# Fitting a helical minibinder to GrpE

An oily patch of protein poses a double problem: a binder must cover its nonpolar side chains closely without stranding the polar groups among them. The site considered here, on Protein GrpE from an Omnitrophica bacterium, is mostly helical and mixes aliphatic and aromatic side chains with amides and charges. Every structure and outcome below is a computed prediction, and none has been checked at the bench.

Target sequence: MRKKKEEKPILGPDEVSEDIALLKEKADKCDEYESKYLKVHAEYENTRRRLEKEKNDHMKFANENIIARLFPIMDNFDMAFVSMEKAEDKSAVMEGIKMVQKEFHKVLGDNGVEKISTEGQKFDPNFHEAVMMVETEEYPDGAIMEEVRSGYTLNGRLLRPAQVKIAKNDKG

Starting binder, 73 residues: SSEDKKILREFLDKIIERLEKLLEELEKELEEEKKKPKDEQDKEYIANLEQRIKIVKAMIAPLKNMKDKVDKQ

This is the structural model for those sequences.
Amino acid sequence: MRKKKEEKPILGPDEVSEDIALLKEKADKCDEYESKYLKVHAEYENTRRRLEKEKNDHMKFANENIIARLFPIMDNFDMAFVSMEKAEDKSAVMEGIKMVQKEFHKVLGDNGVEKISTEGQKFDPNFHEAVMMVETEEYPDGAIMEEVRSGYTLNGRLLRPAQVKIAKNDKG
Amino acid sequence: SSEDKKILREFLDKIIERLEKLLEELEKELEEEKKKPKDEQDKEYIANLEQRIKIVKAMIAPLKNMKDKVDKQ
Repeated sequence: MRKKKEEKPILGPDEVSEDIALLKEKADKCDEYESKYLKVHAEYENTRRRLEKEKNDHMKFANENIIARLFPIMDNFDMAFVSMEKAEDKSAVMEGIKMVQKEFHKVLGDNGVEKISTEGQKFDPNFHEAVMMVETEEYPDGAIMEEVRSGYTLNGRLLRPAQVKIAKNDKG
Repeated sequence: SSEDKKILREFLDKIIERLEKLLEELEKELEEEKKKPKDEQDKEYIANLEQRIKIVKAMIAPLKNMKDKVDKQ
């Protein structure tokens, strides 16, 4: 007689049936735990992916506040150009300031900041703020006639709308 | 003319001064965060401050180059 005690006795019909029932019960428990594990694991992966996306969005816009503090400096350049267009001796000074402004736009652009386009554009309330409406027949209705203050986006998010004058044209 | 150079220099100086003050504020914030115990430091805040400092320095550089050109004339 071999002796592996409990594991290999000769079983009668009732004992075999009871052992099969115990094995089925353990298998059902294993299936239950596997199902719970897979559900928890799927919920964890969905949460992990959502949190990773939220982190990436946060990092993408982390510089919003410092960039907005730079906008008054950009406005000072724009005002300097307006003032110098009225001056008689403006060519060398104007070109120097223009070159610096161009380099500022490059630095901002390298960091995801884009100036909102207004030249040749129709008013778009998603990007523009109308500060004046001017009746005219020389522009299409709703066309941007003048940019009063530059607007900017950061990685596609509006930080400041462009302030514009728009045309009101009853004939079109 | 010498009046045009004075106007340009004064404009450049005012903008440089403002940017350098901003840079000083950012550098102070970075230094204060780095003085904390390492397990209390916010690493993402440090990385963000370092990026802001890099941006401000990159804006100061062309102003100083233009000022040097004006001074050499």

The binder meets the target with two helices. Each round edits the template, meaning the best design so far, and is compared with it.

## Round 1: p.Met66His

With p.Met66His, the design ranks worse. In the template, Met66 on the binder's second helix lies against the target's Gly96 and Val100. The histidine variant cannot be placed reliably, so its contacts are unknown. A polar ring may be a poor substitute for a flexible, nonpolar chain in this setting, and the template stays.

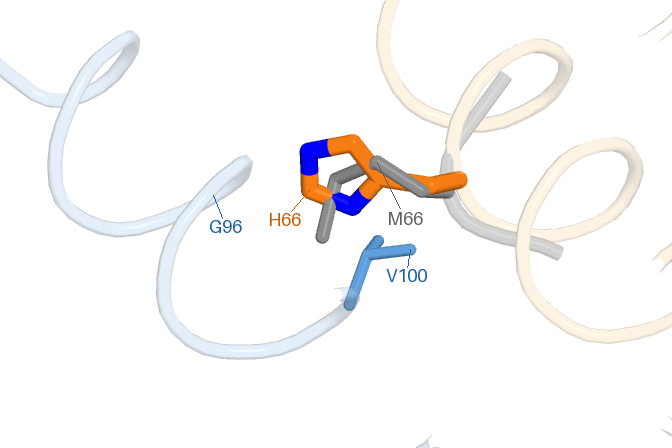
The p.Met66His edit near target Gly96 and Val100, with the old side chain gray, the new one orange and target residues blue. In every panel, a dashed line is a polar contact in that particular model; the discussion ignores those that don't recur across predictions.

## Round 2: p.Asp4Asn, p.Arg52Leu and p.Met66His

Together, p.Asp4Asn, p.Arg52Leu and p.Met66His rank far better. On the first helix, Asn4 keeps the contact with target Val93 while removing a negative charge close to target Asp89. On the second, Leu52 retains target Ile66 and also reaches Leu70, a natural pairing of aliphatic groups. His66 now touches target Val100 and hydrogen-bonds to Glu103.

Elsewhere, binder Ile15 and Leu19 gain target Phe104, and binder Arg18 forms a hydrogen bond to Asn76. Binder Leu22 and Leu26 leave Ile66, and Asn48 loses its hydrogen bond to target Asn63. Since histidine alone ranks worse, its effect seems to depend on context, but no single edit can take the credit. All three enter the template.

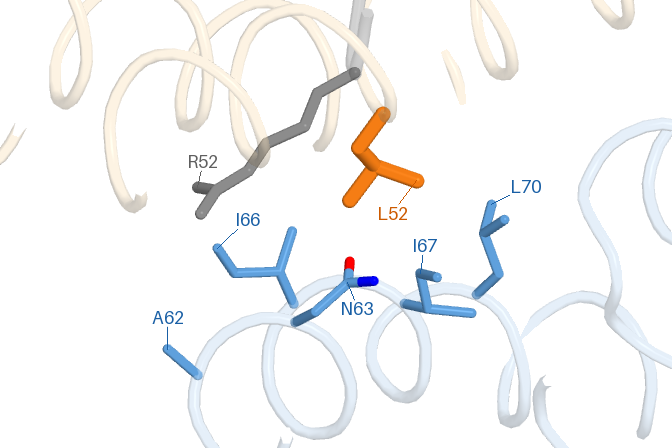
The p.Arg52Leu edit with target Ala62, Asn63, Ile66, Ile67 and Leu70.

## Round 3: p.Met59Leu

The p.Met59Leu variant is predicted to bind more weakly. From the second helix, Met59 spans the target's Leu70, Phe104, Val107 and Leu108, whereas leucine holds only Phe104 and Val107. Both side chains are nonpolar, so the likely difference is the reach of methionine's longer, unbranched chain. Methionine is retained.

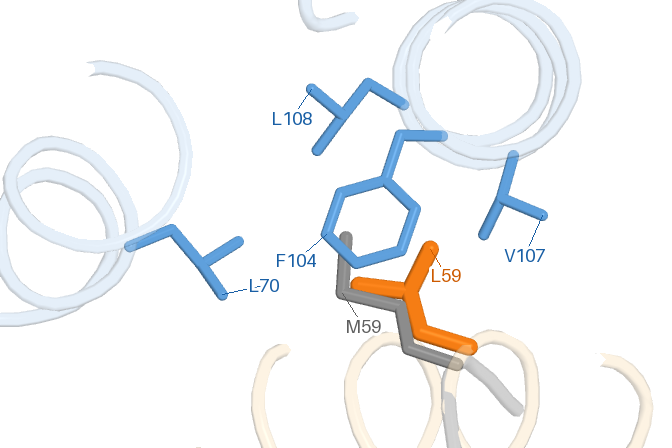
The p.Met59Leu edit among target Leu70, Phe104, Val107 and Leu108.

## Round 4: p.Ile15Leu

Making p.Ile15Leu gives a design that ranks worse. Ile15, on the first helix, rests against target Asn76, Phe77 and Phe104. Leucine keeps both aromatic partners but loses Asn76. As the residues are isomers, the position of the branch probably matters here, and the template keeps isoleucine.

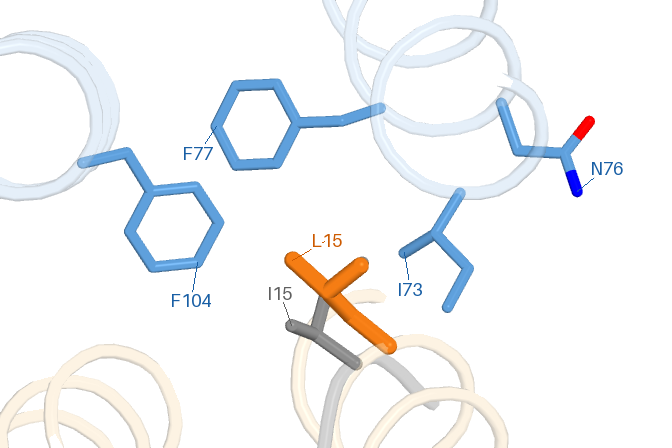
The p.Ile15Leu edit with target Ile73, Asn76, Phe77 and Phe104.

## Round 5: p.Glu3Trp

With p.Glu3Trp, predicted binding weakens. Glu3, near the binder's amino terminus, only grazes target Lys90, and tryptophan finds no lasting partner. Other contacts disappear too: binder Asn4 with Val93, Arg18 with Asn76, and Leu19 with Phe104. The large ring may unsettle the first helix while burying nothing in return. The edit is dropped.

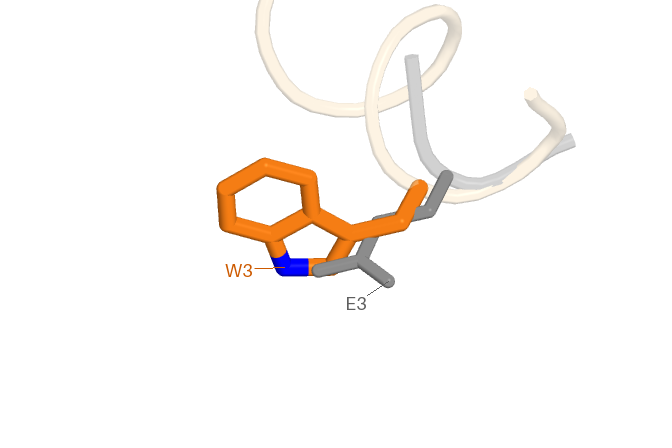
The p.Glu3Trp edit, with the old binder laid onto the new pose and no target residue near enough to draw.

## Round 6: p.Leu22Trp

The p.Leu22Trp design ranks far worse. Leu22, on the first helix, lies against target Arg69, but with tryptophan no dependable binding arrangement emerges. The indole may be too bulky for the space between the helices, although there are no contacts to confirm this. Leucine stays.

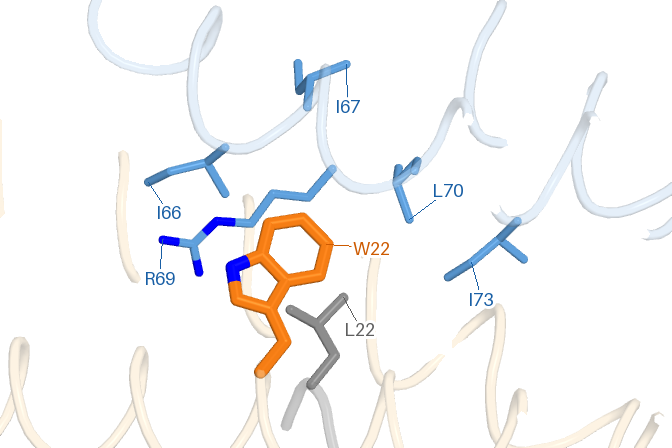
The p.Leu22Trp edit near target Ile66, Ile67, Arg69, Leu70 and Ile73.

## Round 7: p.Leu8Phe

Introducing p.Leu8Phe yields a design predicted to bind more tightly. Leu8, early in the first helix, only brushes target Val93 and Ile97, while phenylalanine settles against Gly96 and Ile97. Glycine has no side chain, so it plausibly leaves room for a flat ring. Binder His66 also gains nonbonded contact with target Met99 and Glu103, though binder Gln51 loses a hydrogen bond to Asn111 and Ile55 leaves Val107. Phe8 joins the template.

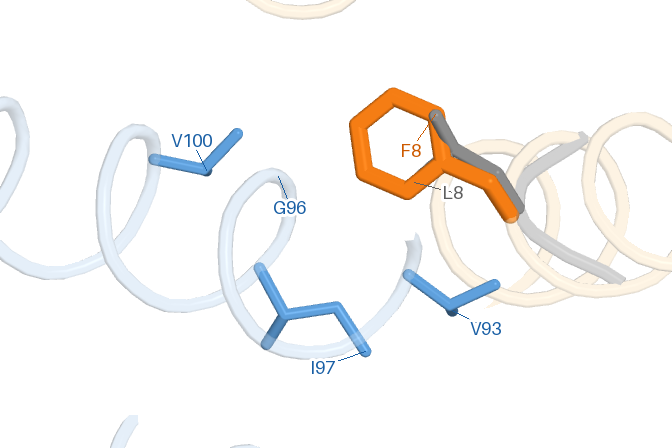
The p.Leu8Phe edit beside target Val93, Gly96, Ile97 and Val100.

## Round 8: p.Phe11Glu, p.Leu12Trp and p.Asn48Met

Combining p.Phe11Glu, p.Leu12Trp and p.Asn48Met ranks far worse. In the template, Phe11 covers target Phe77, Ala80 and Ile97, Leu12 skims Val100, and Asn48 on the second helix meets Asn63. The variant's position on the target is uncertain. Burying a carboxylate in that nonpolar patch should be costly, but the effects cannot be separated, and none of the edits is kept.

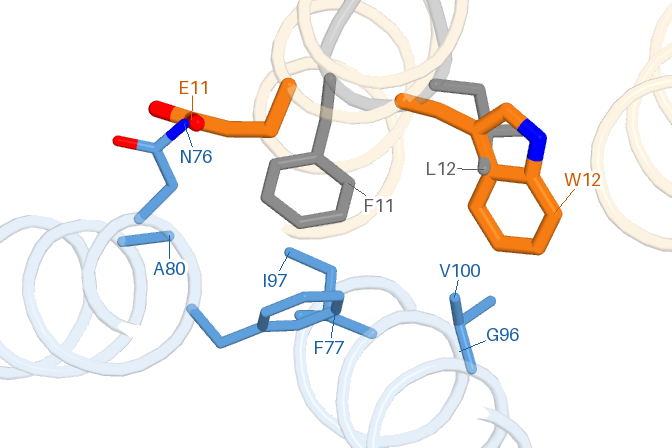
The p.Phe11Glu and p.Leu12Trp edits, with the variant laid onto the earlier pose, near target Phe77, Ala80, Ile97 and Val100.

## Round 9: p.Asn48His, p.Met59Trp and p.His66Met

Predicted binding is far weaker with p.Asn48His, p.Met59Trp and p.His66Met. All lie on the second helix, where Asn48 touches target Asn63, Met59 fits among Leu70, Phe104 and Leu108, and His66 hydrogen-bonds to Glu103. No trustworthy complex results. Tryptophan may crowd its pocket, and methionine cannot replace histidine's hydrogen bond, but the blame cannot be assigned. The template is unchanged.

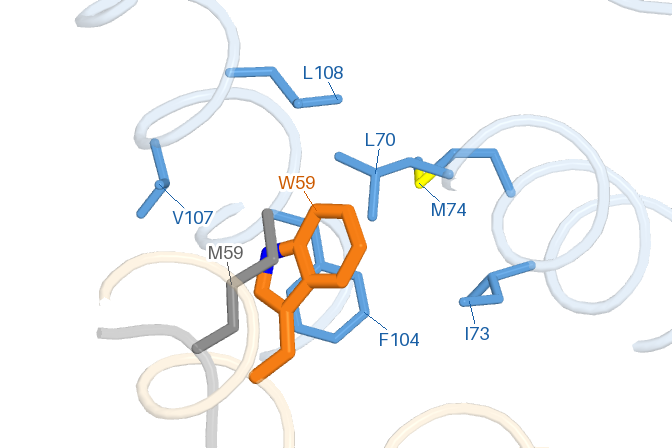
The p.Met59Trp edit among target Leu70, Ile73, Met74, Phe104, Val107 and Leu108.

## Round 10: p.Gln51Leu

The p.Gln51Leu edit ranks worse. Gln51, on the second helix, makes only glancing contact with target Asn111. Leucine sits more fully against it, while binder His66 loses some contact with Glu103. Covering an amide with a side chain that cannot hydrogen-bond may bring little benefit, so closer contact need not mean a better design. Glutamine remains.

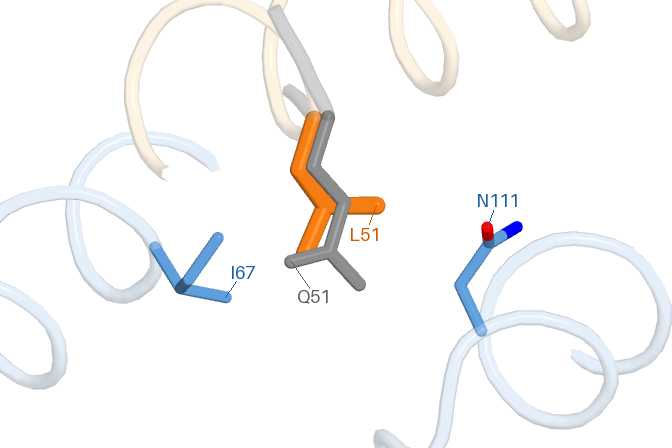
The p.Gln51Leu edit near target Ile67 and Asn111.

## Round 11: p.Glu29Ser

After p.Glu29Ser, the design ranks far worse. Glu29, on the first helix, forms a salt bridge with target Arg69, and the serine variant has no convincing placement. Serine is short and uncharged, and it also favors helices less than glutamate does. Loss of the ion pair is a likely cause, and the template keeps Glu29.

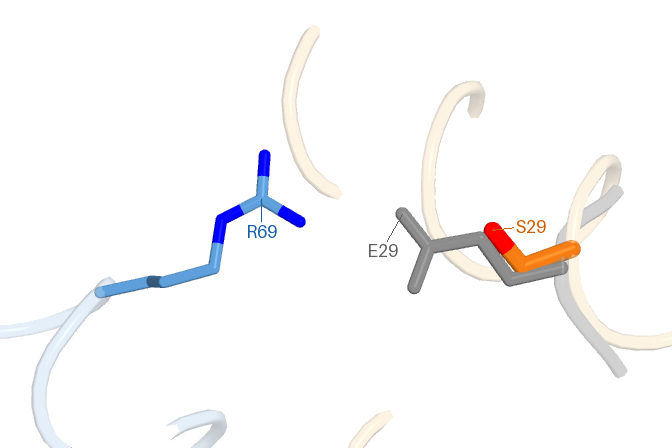
The p.Glu29Ser edit next to target Arg69.

## Round 12: p.Asn65Arg

With p.Asn65Arg, the ranking is essentially unchanged. Neither asparagine nor arginine at this second-helix position makes persistent contact with the target, which probably explains why the added length and charge matter so little. The edit is not carried forward.

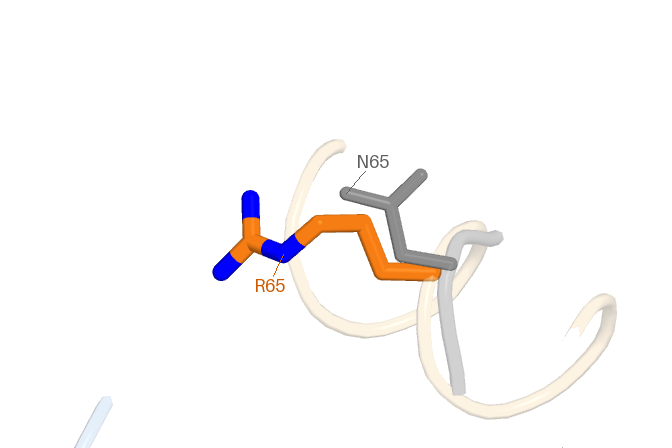
The p.Asn65Arg edit, with no target residue close enough to be shown.

## Round 13: p.Arg18Gln

The p.Arg18Gln variant ranks better. Arg18, on the first helix, touches target Ile73 and Asn76 and hydrogen-bonds to the latter. Glutamine preserves the Ile73 contact and the hydrogen bond with a shorter, neutral side chain. Around it, binder Phe11 gains contact with Asn76, Lys14 hydrogen-bonds to that same residue, and Leu22 reaches Ile73. The smaller residue may let its neighbors seat more closely. Gln18 becomes part of the template.

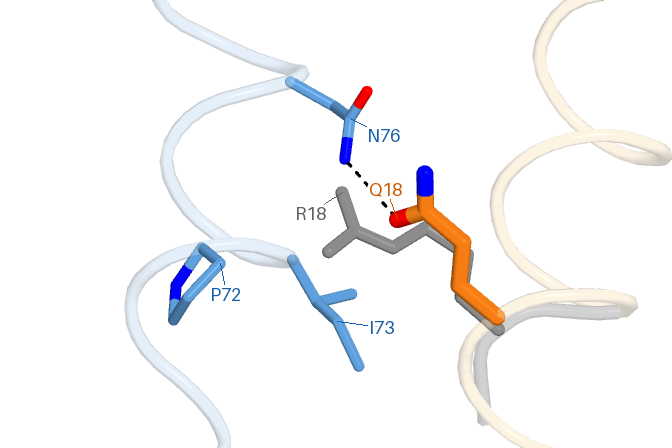
The p.Arg18Gln edit with target Pro72, Ile73 and Asn76.

## Round 14: p.Ile15Val

Predicted affinity falls with p.Ile15Val. In this template, Ile15 contacts target Asn76 and Phe104, and valine, a carbon shorter, keeps only Phe104. Leucine loses the same partner in round 4, suggesting that the position needs both isoleucine's length and its branching. Ile15 stays.

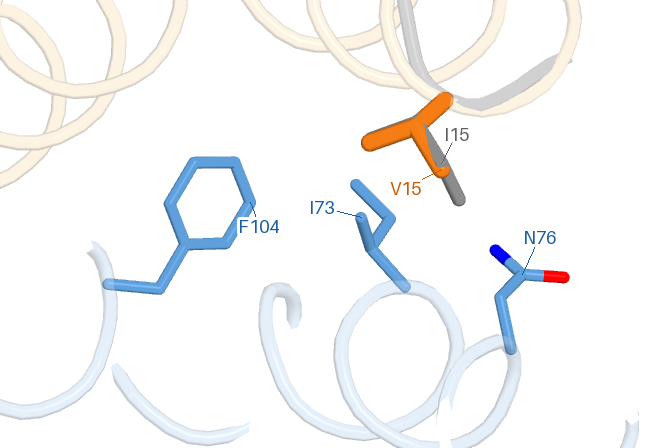
The p.Ile15Val edit beside target Ile73, Asn76 and Phe104.

## Round 15: p.Met59Leu

On the current template, p.Met59Leu ranks worse. Leucine holds target Phe104 and picks up Val107, but it gives up Leu70 and Leu108, as in round 3. The first-helix contacts gained in round 13 also vanish. The same result in two backgrounds strengthens the inference that this pocket suits methionine's reach, and the edit is discarded.

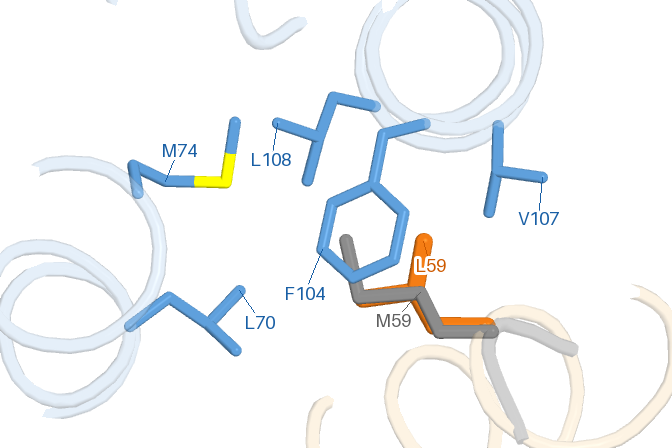
The p.Met59Leu edit with target Leu70, Met74, Phe104, Val107 and Leu108.

## Round 16: p.Asn48Met

By itself, p.Asn48Met is predicted to bind far more weakly. Binder Asn48 touches target Asn63 and Ile66, and methionine keeps both while adding Ala62. On the other helix, however, binder Phe11 and Lys14 lose Asn76, and Leu22 loses Ile73. The longer chain may shift the binder, but the contacts do not fully explain so large a drop. Asparagine is retained.

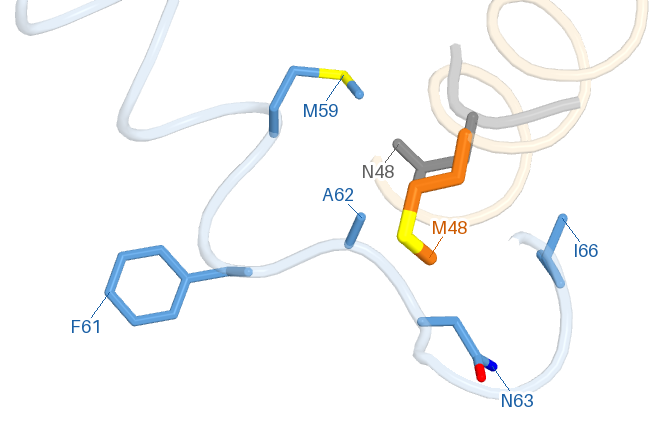
The p.Asn48Met edit near target Ala62, Asn63 and Ile66.

## Round 17: p.Ile7Phe, p.Phe8Asn and p.Ile55Val

The set p.Ile7Phe, p.Phe8Asn and p.Ile55Val ranks far worse. In the template, Ile7 lightly touches target Met84 and Val93, Phe8 covers Gly96, Ile97 and Val100, and Ile55 rests on Asn111. The variant cannot be positioned with confidence. Trading the Phe8 ring for a small amide is a plausible cause, though the other edits may contribute. All are set aside.

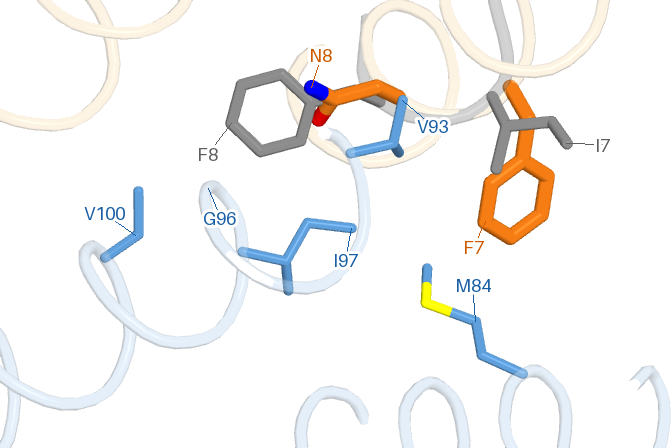
The p.Phe8Asn and p.Ile7Phe edits near target Met84, Val93, Gly96, Ile97 and Val100.

## Round 18: p.Phe11Leu

With p.Phe11Leu, predicted binding is far weaker. Phe11, on the first helix, spans target Asn76, Phe77, Ala80 and Ile97, while leucine reaches only Phe77 and Ala80. Binder Phe8 loses Val100, Lys14 loses Asn76 and Leu19 loses Phe104. New contacts from binder Asn4 to Asp89, Phe8 to Val93 and Ile15 to Ile73 evidently do not compensate. The patch appears to need a broad ring, so Phe11 stays.

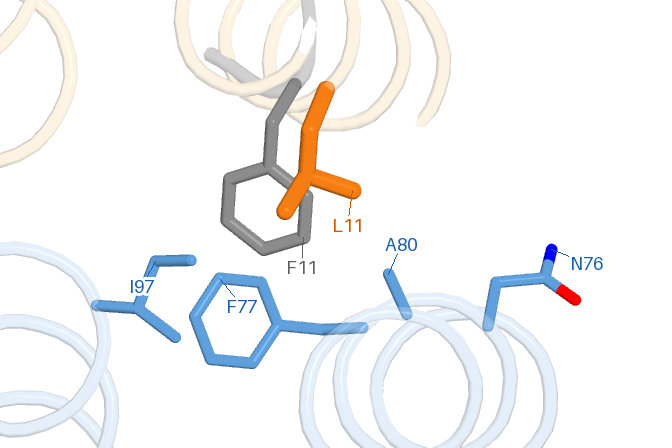
The p.Phe11Leu edit among target Asn76, Phe77, Ala80 and Ile97.

## The resulting design

The best design is the template from round 13, carrying p.Asp4Asn, p.Leu8Phe, p.Arg18Gln, p.Arg52Leu and p.Met66His. It ranks far better than the starting binder, and its interface is predicted with confidence.

Final sequence: SSENKKIFREFLDKIIEQLEKLLEELEKELEEEKKKPKDEQDKEYIANLEQLIKIVKAMIAPLKNHKDKVDKQ

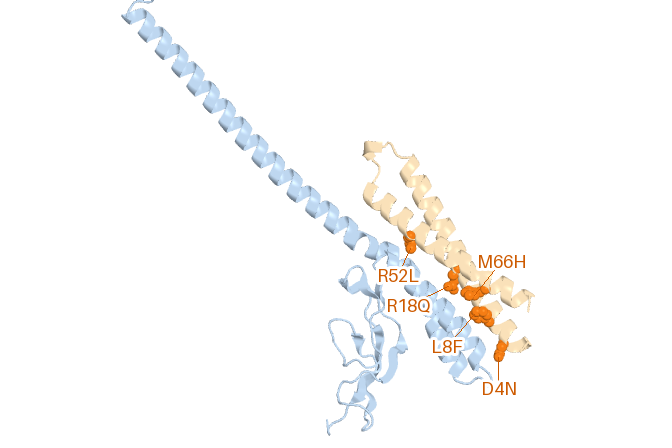
The whole final complex, with the target pale blue, the binder pale orange and side chains that differ from the start as orange spheres.

## What this target wants from a binder

The predictions favor a nonpolar core with closely matched shapes. On the binder's first helix, that means aromatic rings at position 8, over target Gly96 and Ile97, and position 11, against Phe77, Ala80 and Ile97. Ile15, Leu19 and Leu22 continue the core past target Phe104 and Ile73. On the second helix, flexible Met59 reaches target Leu70, Phe104 and Leu108, supported by Leu52 and Leu63.

Around the core, the predictions favor polar partners: binder Gln18 and Lys14 for target Asn76, Glu25 and Glu29 for Arg69, and Asn48 and Gln51 near Asn63. Neutral Asn4 beside target Asp89 and His66 beside Glu103 also belong to the best design, although they are supported only in combination with Leu52.

The changes to avoid, by these predictions, are leucine at binder position 11 or 59, leucine or valine at 15, tryptophan at 3 or 22, and serine in place of the charge at 29. Nonpolar replacements at 48 and 51 are also disfavored, even though they add local contact.